The target is primosomal replication protein N from Candidatus Kinetoplastibacterium.

Target sequence: MNVLNLSAMIISRNTIRYNHAGVPILEITLKSFSKVIEAGIERDVNLLINSIVVGDLTNVINKIPNDKEFCVSGFIALKYRNSMSLRFHLQRIINLSD

Starting minibinder, 89 residues: SEDEITEAVDEIINKGLARFMRAKARADKKEMRRILRRMYRRLRKMKLSKRAKRNIRELIRLMAEVAVEAGVSKAELEADEAAEEAAEQ

Predicted starting complex, target first:
Amino acid sequence: MNVLNLSAMIISRNTIRYNHAGVPILEITLKSFSKVIEAGIERDVNLLINSIVVGDLTNVINKIPNDKEFCVSGFIALKYRNSMSLRFHLQRIINLSD
Amino acid sequence: SEDEITEAVDEIINKGLARFMRAKARADKKEMRRILRRMYRRLRKMKLSKRAKRNIRELIRLMAEVAVEAGVSKAELEADEAAEEAAEQ
């Protein structure tokens, strides 16, 4: 199982591009702040993650303003074969917040 | 609850997204409008809090913006939303 649920805001976004098959691709950077309990201790967690939206969801995600927090689900993958860098593949909107 | 909201977003938004985007690709403005109205109607019938419905309605409005860019009348979409909200009371 490879599922990440994330509450985040878009802090940067590229222009929607299309692959050779005409599938839309949106590359964004997500910023997430959360409070988590780890070993009984609350800690603040800050995360910046390079993210990609492929296909049907791209135009909807691109309409979310940068100042809007939203919840999404997707999977994590290596950015390249044999890379240490990760990319979040955003697949689903869970919710919009406030 | 968050689980109820997630299930509602899945049922209304995520499951209908492919059909909506196919309609957009075909420039089928009537189908895009029908799909959006169906989304508002399904939301009306769900037993969710007022706040949860407002949040999901905002998601539908994001899809409505996509439809407007594709040539669907904004006024007609707003009238459809208002009609479904009036039916809810």
């Amino acid at each position: 199982m490879n599922v990440l649920n994330l509450s985040a805001m878009i802090i940067s976004r590229n222009t929607i591009r299309y692959n050779h098959a005409g599938v839309p691709i949106l590359e964004i950077t997500l910023k997430s702040f959360s409070k988590v309990i780890e070993a009984g201790i609350e800690r603040d967690v800050n995360l910046l993650i390079n993210s990609i939206v492929v296909g049907d969801l791209t135009n909807v995600i691109n309409k979310i303003p940068n100042d809007k927090e939203f919840c999404v689900s997707g999977f994590i993958a290596l950015k390249y074969r044999n890379s240490m860098s990760l990319r979040f593949h955003l697949q689903r909107i869970i919710n919009l917040s406030d | 609850s968050e689980d109820e909201i997630t299930e509602a977003v899945d049922e209304i938004i995520n499951k209908g997204l492919a059909r909506f985007m196919r309609a957009k690709a075909r420039a089928d403005k009537k189908e895009m409008r029908r799909i959006l109205r169906r989304m508002y109607r399904r939301l009306r019938k769900m037993k969710l809090s007022k706040r949860a419905k407002r949040n999901i309605r905002e998601l539908i409005r994001l899809m409505a913006e996509v439809a407007v860019e594709a040539g669907v009348s904004k006024a007609e979409l707003e009238a459809d939303e208002a009609a479904e909200e009036a039916a809810e009371q």

The site on the target joins a largely helical stretch, D56 to K63, with strand and loop residues from I64 to C71 and R92 to D98. The binder meets it with helices 1 and 3. All structures and binding outcomes here are computed predictions, not measurements. Each mutant is made from the incumbent, the best design so far, and residues belong to the binder unless marked as the target's.

Q: True or false: L17K with N55Q changes the starting design's predicted binding very little.

A: False; it deteriorates. L17 in helix 1 rests against target D56 and L57, while N55 in helix 3 grazes target N95 and L96. The mutant cannot be placed reliably, and neither mutation can be blamed alone.

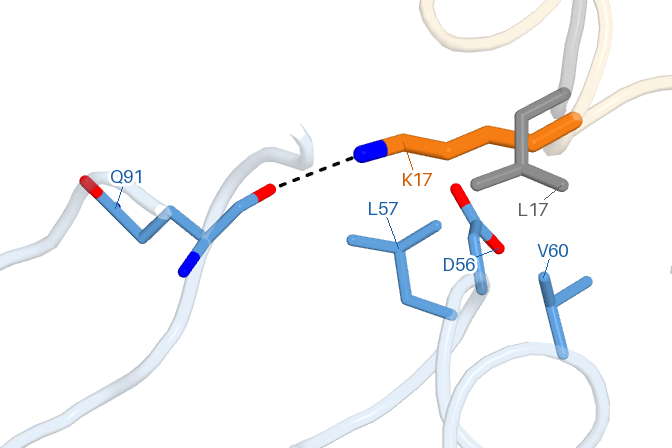
L17K near target D56 and L57, with the old side chain gray, the new one orange and target residues blue. Here and below, any dashes link polar atoms that lie close in one sampled model; a bond that most other predictions lack is treated as absent in the text.

Q: Does V9Y improve predicted binding over the incumbent?

A: No, it declines. V9 in helix 1 sits against target I93 and I94. The mutant has no dependable pose, but tyrosine may be too bulky there.

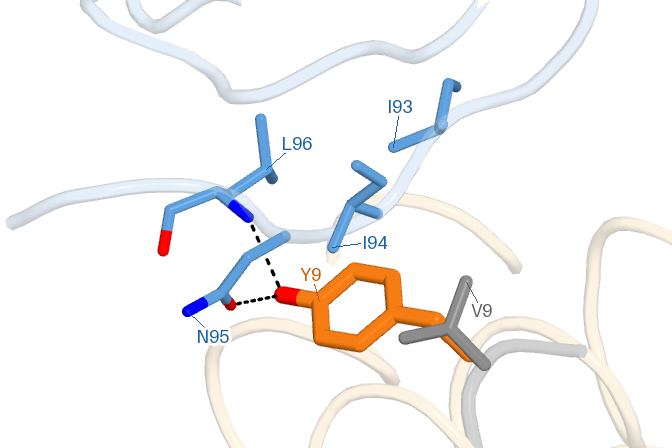
V9Y beside target I93, I94, N95 and L96.

Q: Would L59I with L62W count as affinity-maturing?

A: Yes, predicted affinity rises, and this mutant becomes the incumbent. In helix 3, I59 keeps leucine's contacts with target I93 and L96. W62 retains target K63 and I64 and also reaches P65, K68 and L96. Its broad ring plausibly covers more surface, though the mutations are not separated.

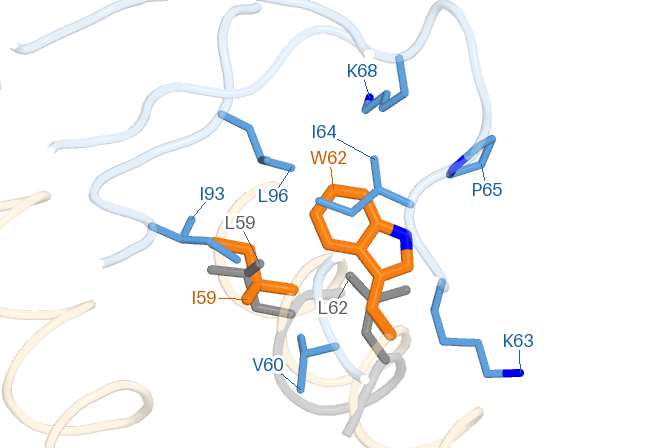
L59I and L62W among target K63, I64, P65, K68, I93 and L96.

Q: True or false: N55L with E69W makes little difference to modelled binding.

A: False; it weakens, and the binder shifts. Position 55 moves from target L96 to target I64, P65 and K68. W69 in helix 3 gives up glutamate's salt bridge to target K63 and finds no lasting contact, while I5 and V9 lose target N95 and I94. The charge pair may help hold the binder in register.

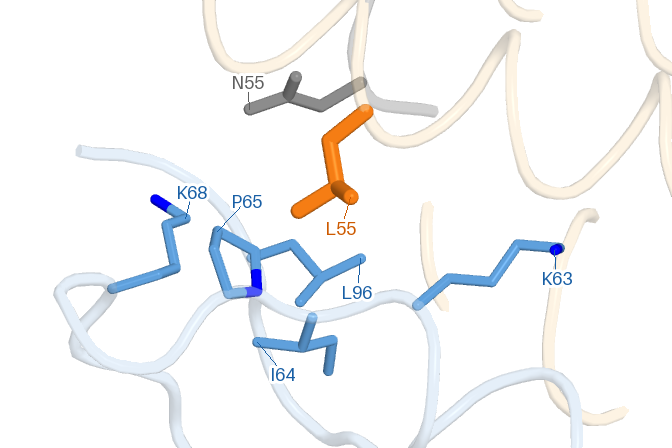
N55L near target I64, P65, K68 and L96, with the old binder laid onto the new pose.

Q: Compared with the incumbent, is binding expected to improve with A18Y and V66Q?

A: No, it falls sharply. A18 in helix 1 only brushes target D56, and V66 in helix 3 lies against target N59, V60 and K63. No trustworthy pose emerges; crowding at 18 or polarity at 66 could be responsible.

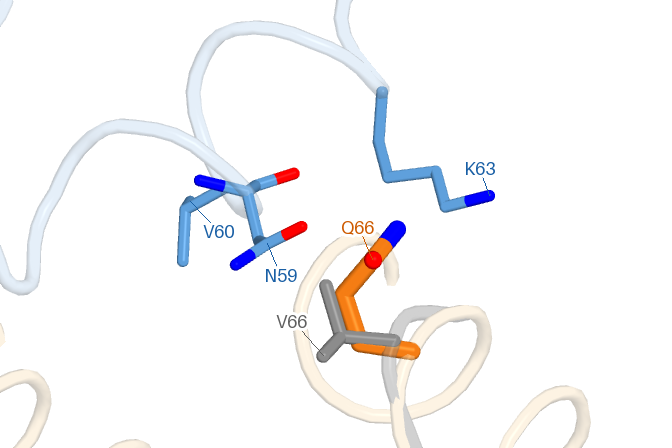
V66Q near target N59, V60 and K63, laid onto the earlier pose.

Q: Would L17A with M63F mature affinity?

A: Yes, predicted affinity rises greatly, and both mutations are kept. A17 still touches target D56 but releases target L57. F63 in helix 3 meets target V60, as methionine does. V9 gains target I93, and T6 loses target I94. A smaller residue at 17 may let the helices settle better, and the ring may suit the hydrophobic valine.

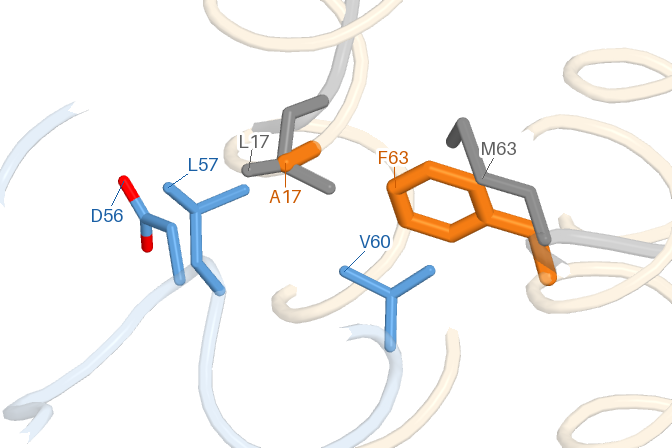
L17A and M63F beside target D56, L57 and V60.

Q: True or false: A17L with L43V leaves predicted binding much as it is.

A: False; it deteriorates severely. L17 regains target L57, but V9 loses target I93 and W62 loses target P65, while some other contacts form. Position 43 in helix 2 has no stable target contact either way, which points toward 17, although L43V could disturb the fold.

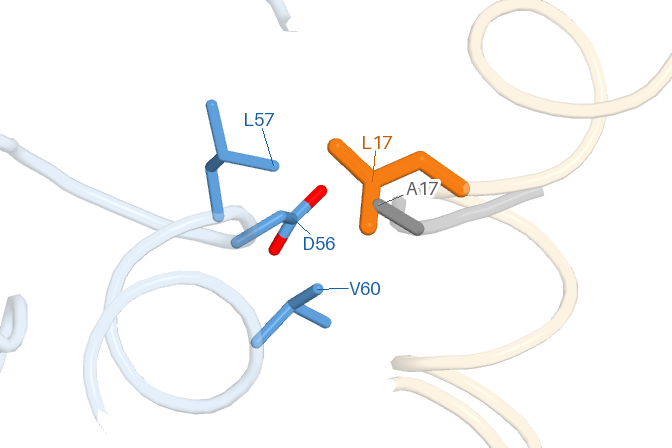
A17L beside target D56, L57 and V60.

Q: Is the N55Y mutant predicted to bind better than the incumbent?

A: Yes, and it takes over. Where asparagine touches only target L96, tyrosine lies against target F70, N95 and L96 and hydrogen-bonds to the backbone of target C71 and I94. Nearby contacts rearrange, with V9 trading target I93 and I94 for N95. A ring tipped with a hydroxyl seems to suit this mix of hydrophobic side chains and available backbone.

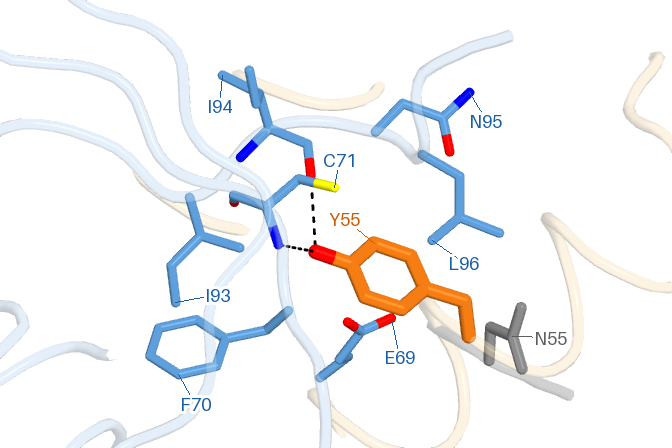
N55Y among target F70, C71, I94, N95 and L96.

Q: Is A17G with K24Q an affinity-maturing pair?

A: No, computed affinity erodes badly, leaving no reliable pose. A17 contacts target D56, while K24, further along helix 1, hardly reaches target N59. Glycine may loosen the helix, but the lost lysine could also matter.

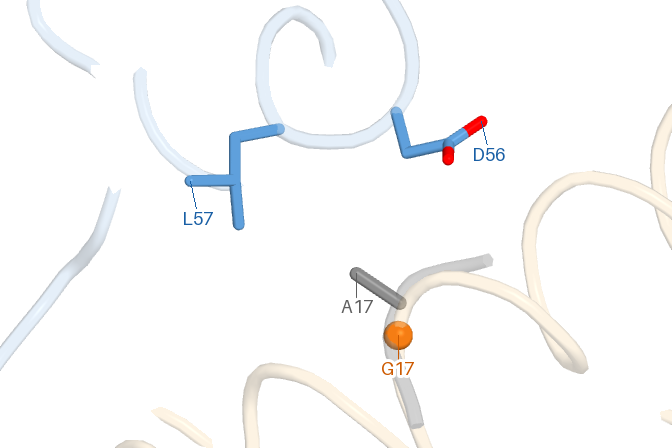
A17G near target D56 and L57, laid onto the earlier pose.

Q: True or false: Y55L has little effect on modelled binding.

A: False; it drops steeply, and the pose becomes uncertain. Leucine cannot make tyrosine's hydrogen bonds to target C71 and I94, suggesting that hydrophobicity alone is not enough here.

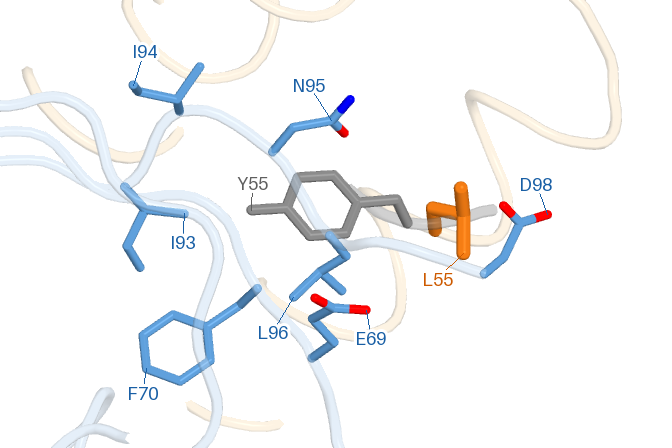
Y55L near target F70, I94, N95 and L96.

Q: Does A17L alone improve predicted binding?

A: No, it declines greatly, with no convincing placement. This isolates position 17: space beside target D56 appears too tight for leucine, at least with F63 and Y55 present.

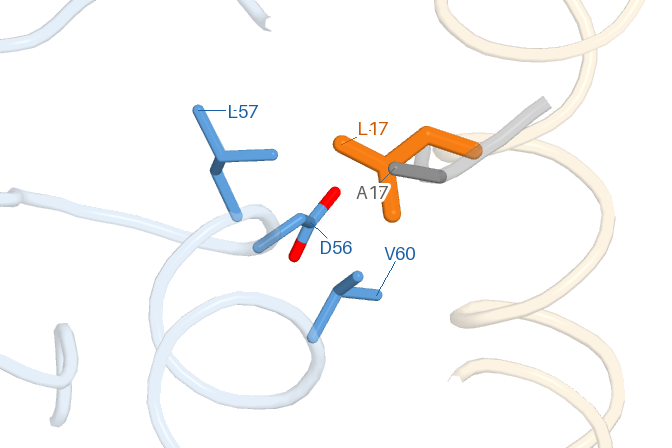
A17L facing target D56, L57 and V60.

Q: Would R51M with E65Y be considered affinity-maturing?

A: No, predicted affinity erodes sharply. These helix 3 positions keep their partners, target L96 for 51 and target K63 for 65, so the contacts do not explain the loss. Both mutations remove a charge, which might matter.

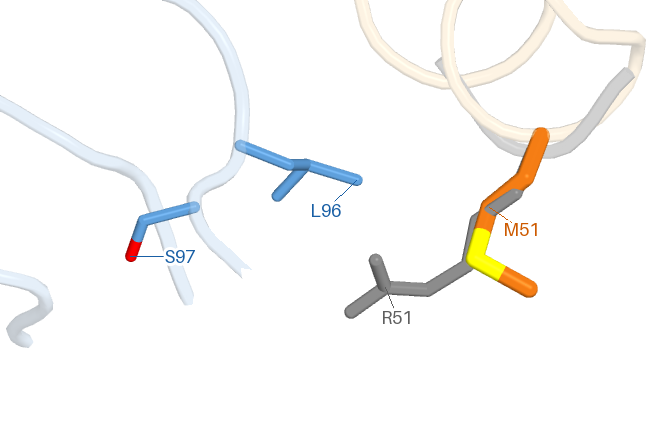
R51M beside target L96 and S97.

Q: True or false: Y55R scarcely alters computed binding.

A: False; it worsens greatly, and no clear pose remains. Flexible, charged arginine is probably a poor substitute for a ring lying against target F70 and L96.

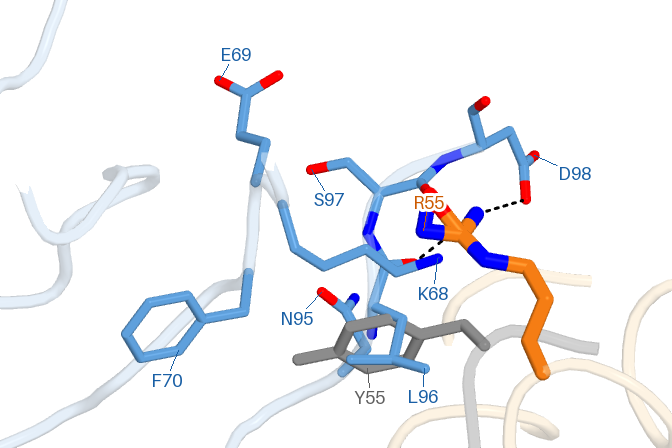
Y55R near target E69, F70, N95 and L96.

Q: Against the incumbent, does W62M improve predicted binding?

A: No, it is on a par, and W62 stays. Methionine holds target K63 and I64 but gives up target P65 and K68, and binder E69 loses its packing against target K63. The ring's extra reach therefore seems dispensable in this design.

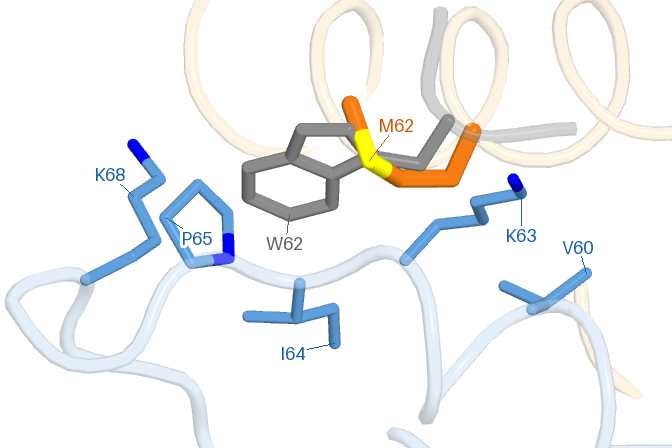
W62M beside target K63, I64, P65 and K68.

Q: Would I59F mature affinity?

A: Yes, modelled affinity increases, and the mutation is kept. Isoleucine touches only target I93, whereas phenylalanine spans target I64, F70 and I93, apparently filling a hydrophobic hollow. I5 also regains target N95, and V9 regains target I93 and I94.

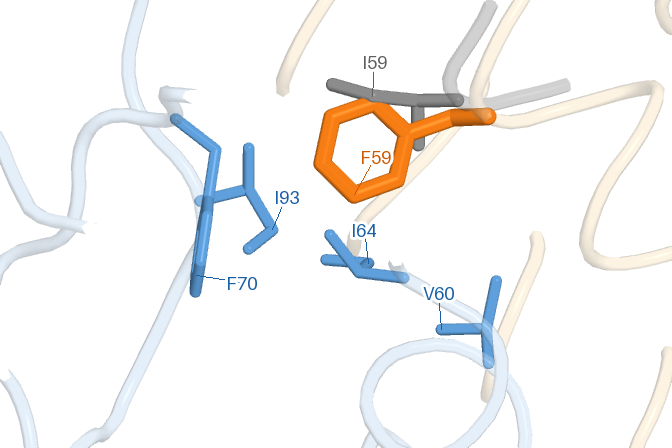
I59F among target V60, I64, F70 and I93.

Q: True or false: A17M with Y55V changes predicted binding very little.

A: False; it deteriorates greatly, and the mutant has no credible pose. Methionine adds bulk where A17 meets target D56 and L57, and valine removes the ring and hydrogen bonds of Y55. Either could explain the loss.

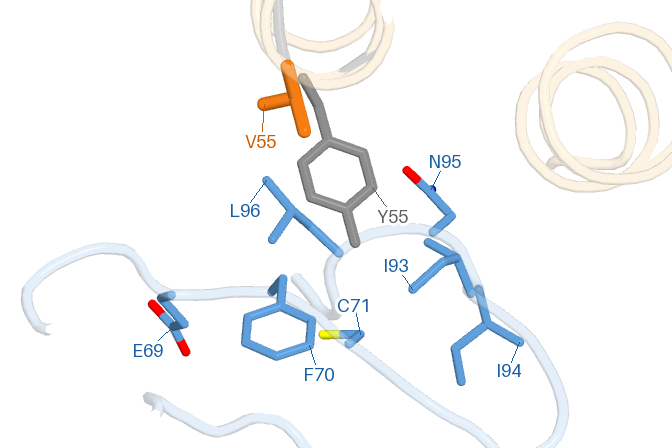
Y55V near target F70, C71, I94 and L96, laid onto the earlier pose.

The best design carries L17A, N55Y, L59F, L62W and M63F, and is predicted to bind far better than the start, with a confidently modelled interface.

Final sequence: SEDEITEAVDEIINKGAARFMRAKARADKKEMRRILRRMYRRLRKMKLSKRAKRYIREFIRWFAEVAVEAGVSKAELEADEAAEEAAEQ

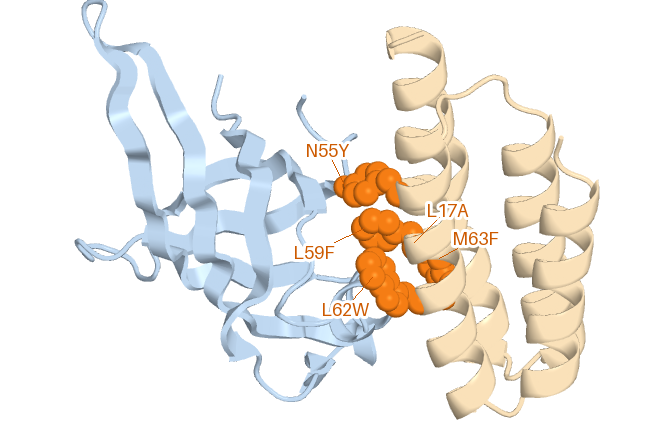
The final complex, with the target pale blue, the binder pale orange and side chains that differ from the start as orange spheres.

The predictions favor a binder whose helix 3 presents aromatic rings to the target's hydrophobic patch. Tyrosine at 55 covers target F70 and L96 while bonding to the backbone of target C71 and I94, and phenylalanine at 59 bridges target I64, F70 and I93. Position 62 accepts tryptophan or methionine against target K63 and I64. Phenylalanine at 63 fits over target V60, though its own contribution is untested. On helix 1, the predictions favor compact side chains: alanine at 17 beside target D56 and L57, and valine at 9 beside target I93 and I94.

They argue against tyrosine at 9, leucine at 17, and leucine or arginine at 55. With less certainty, because the evidence comes from paired mutations, they also favor avoiding glycine at 17 and keeping A18, V66 and the charged R51, E65 and E69, the last forming a salt bridge with target K63.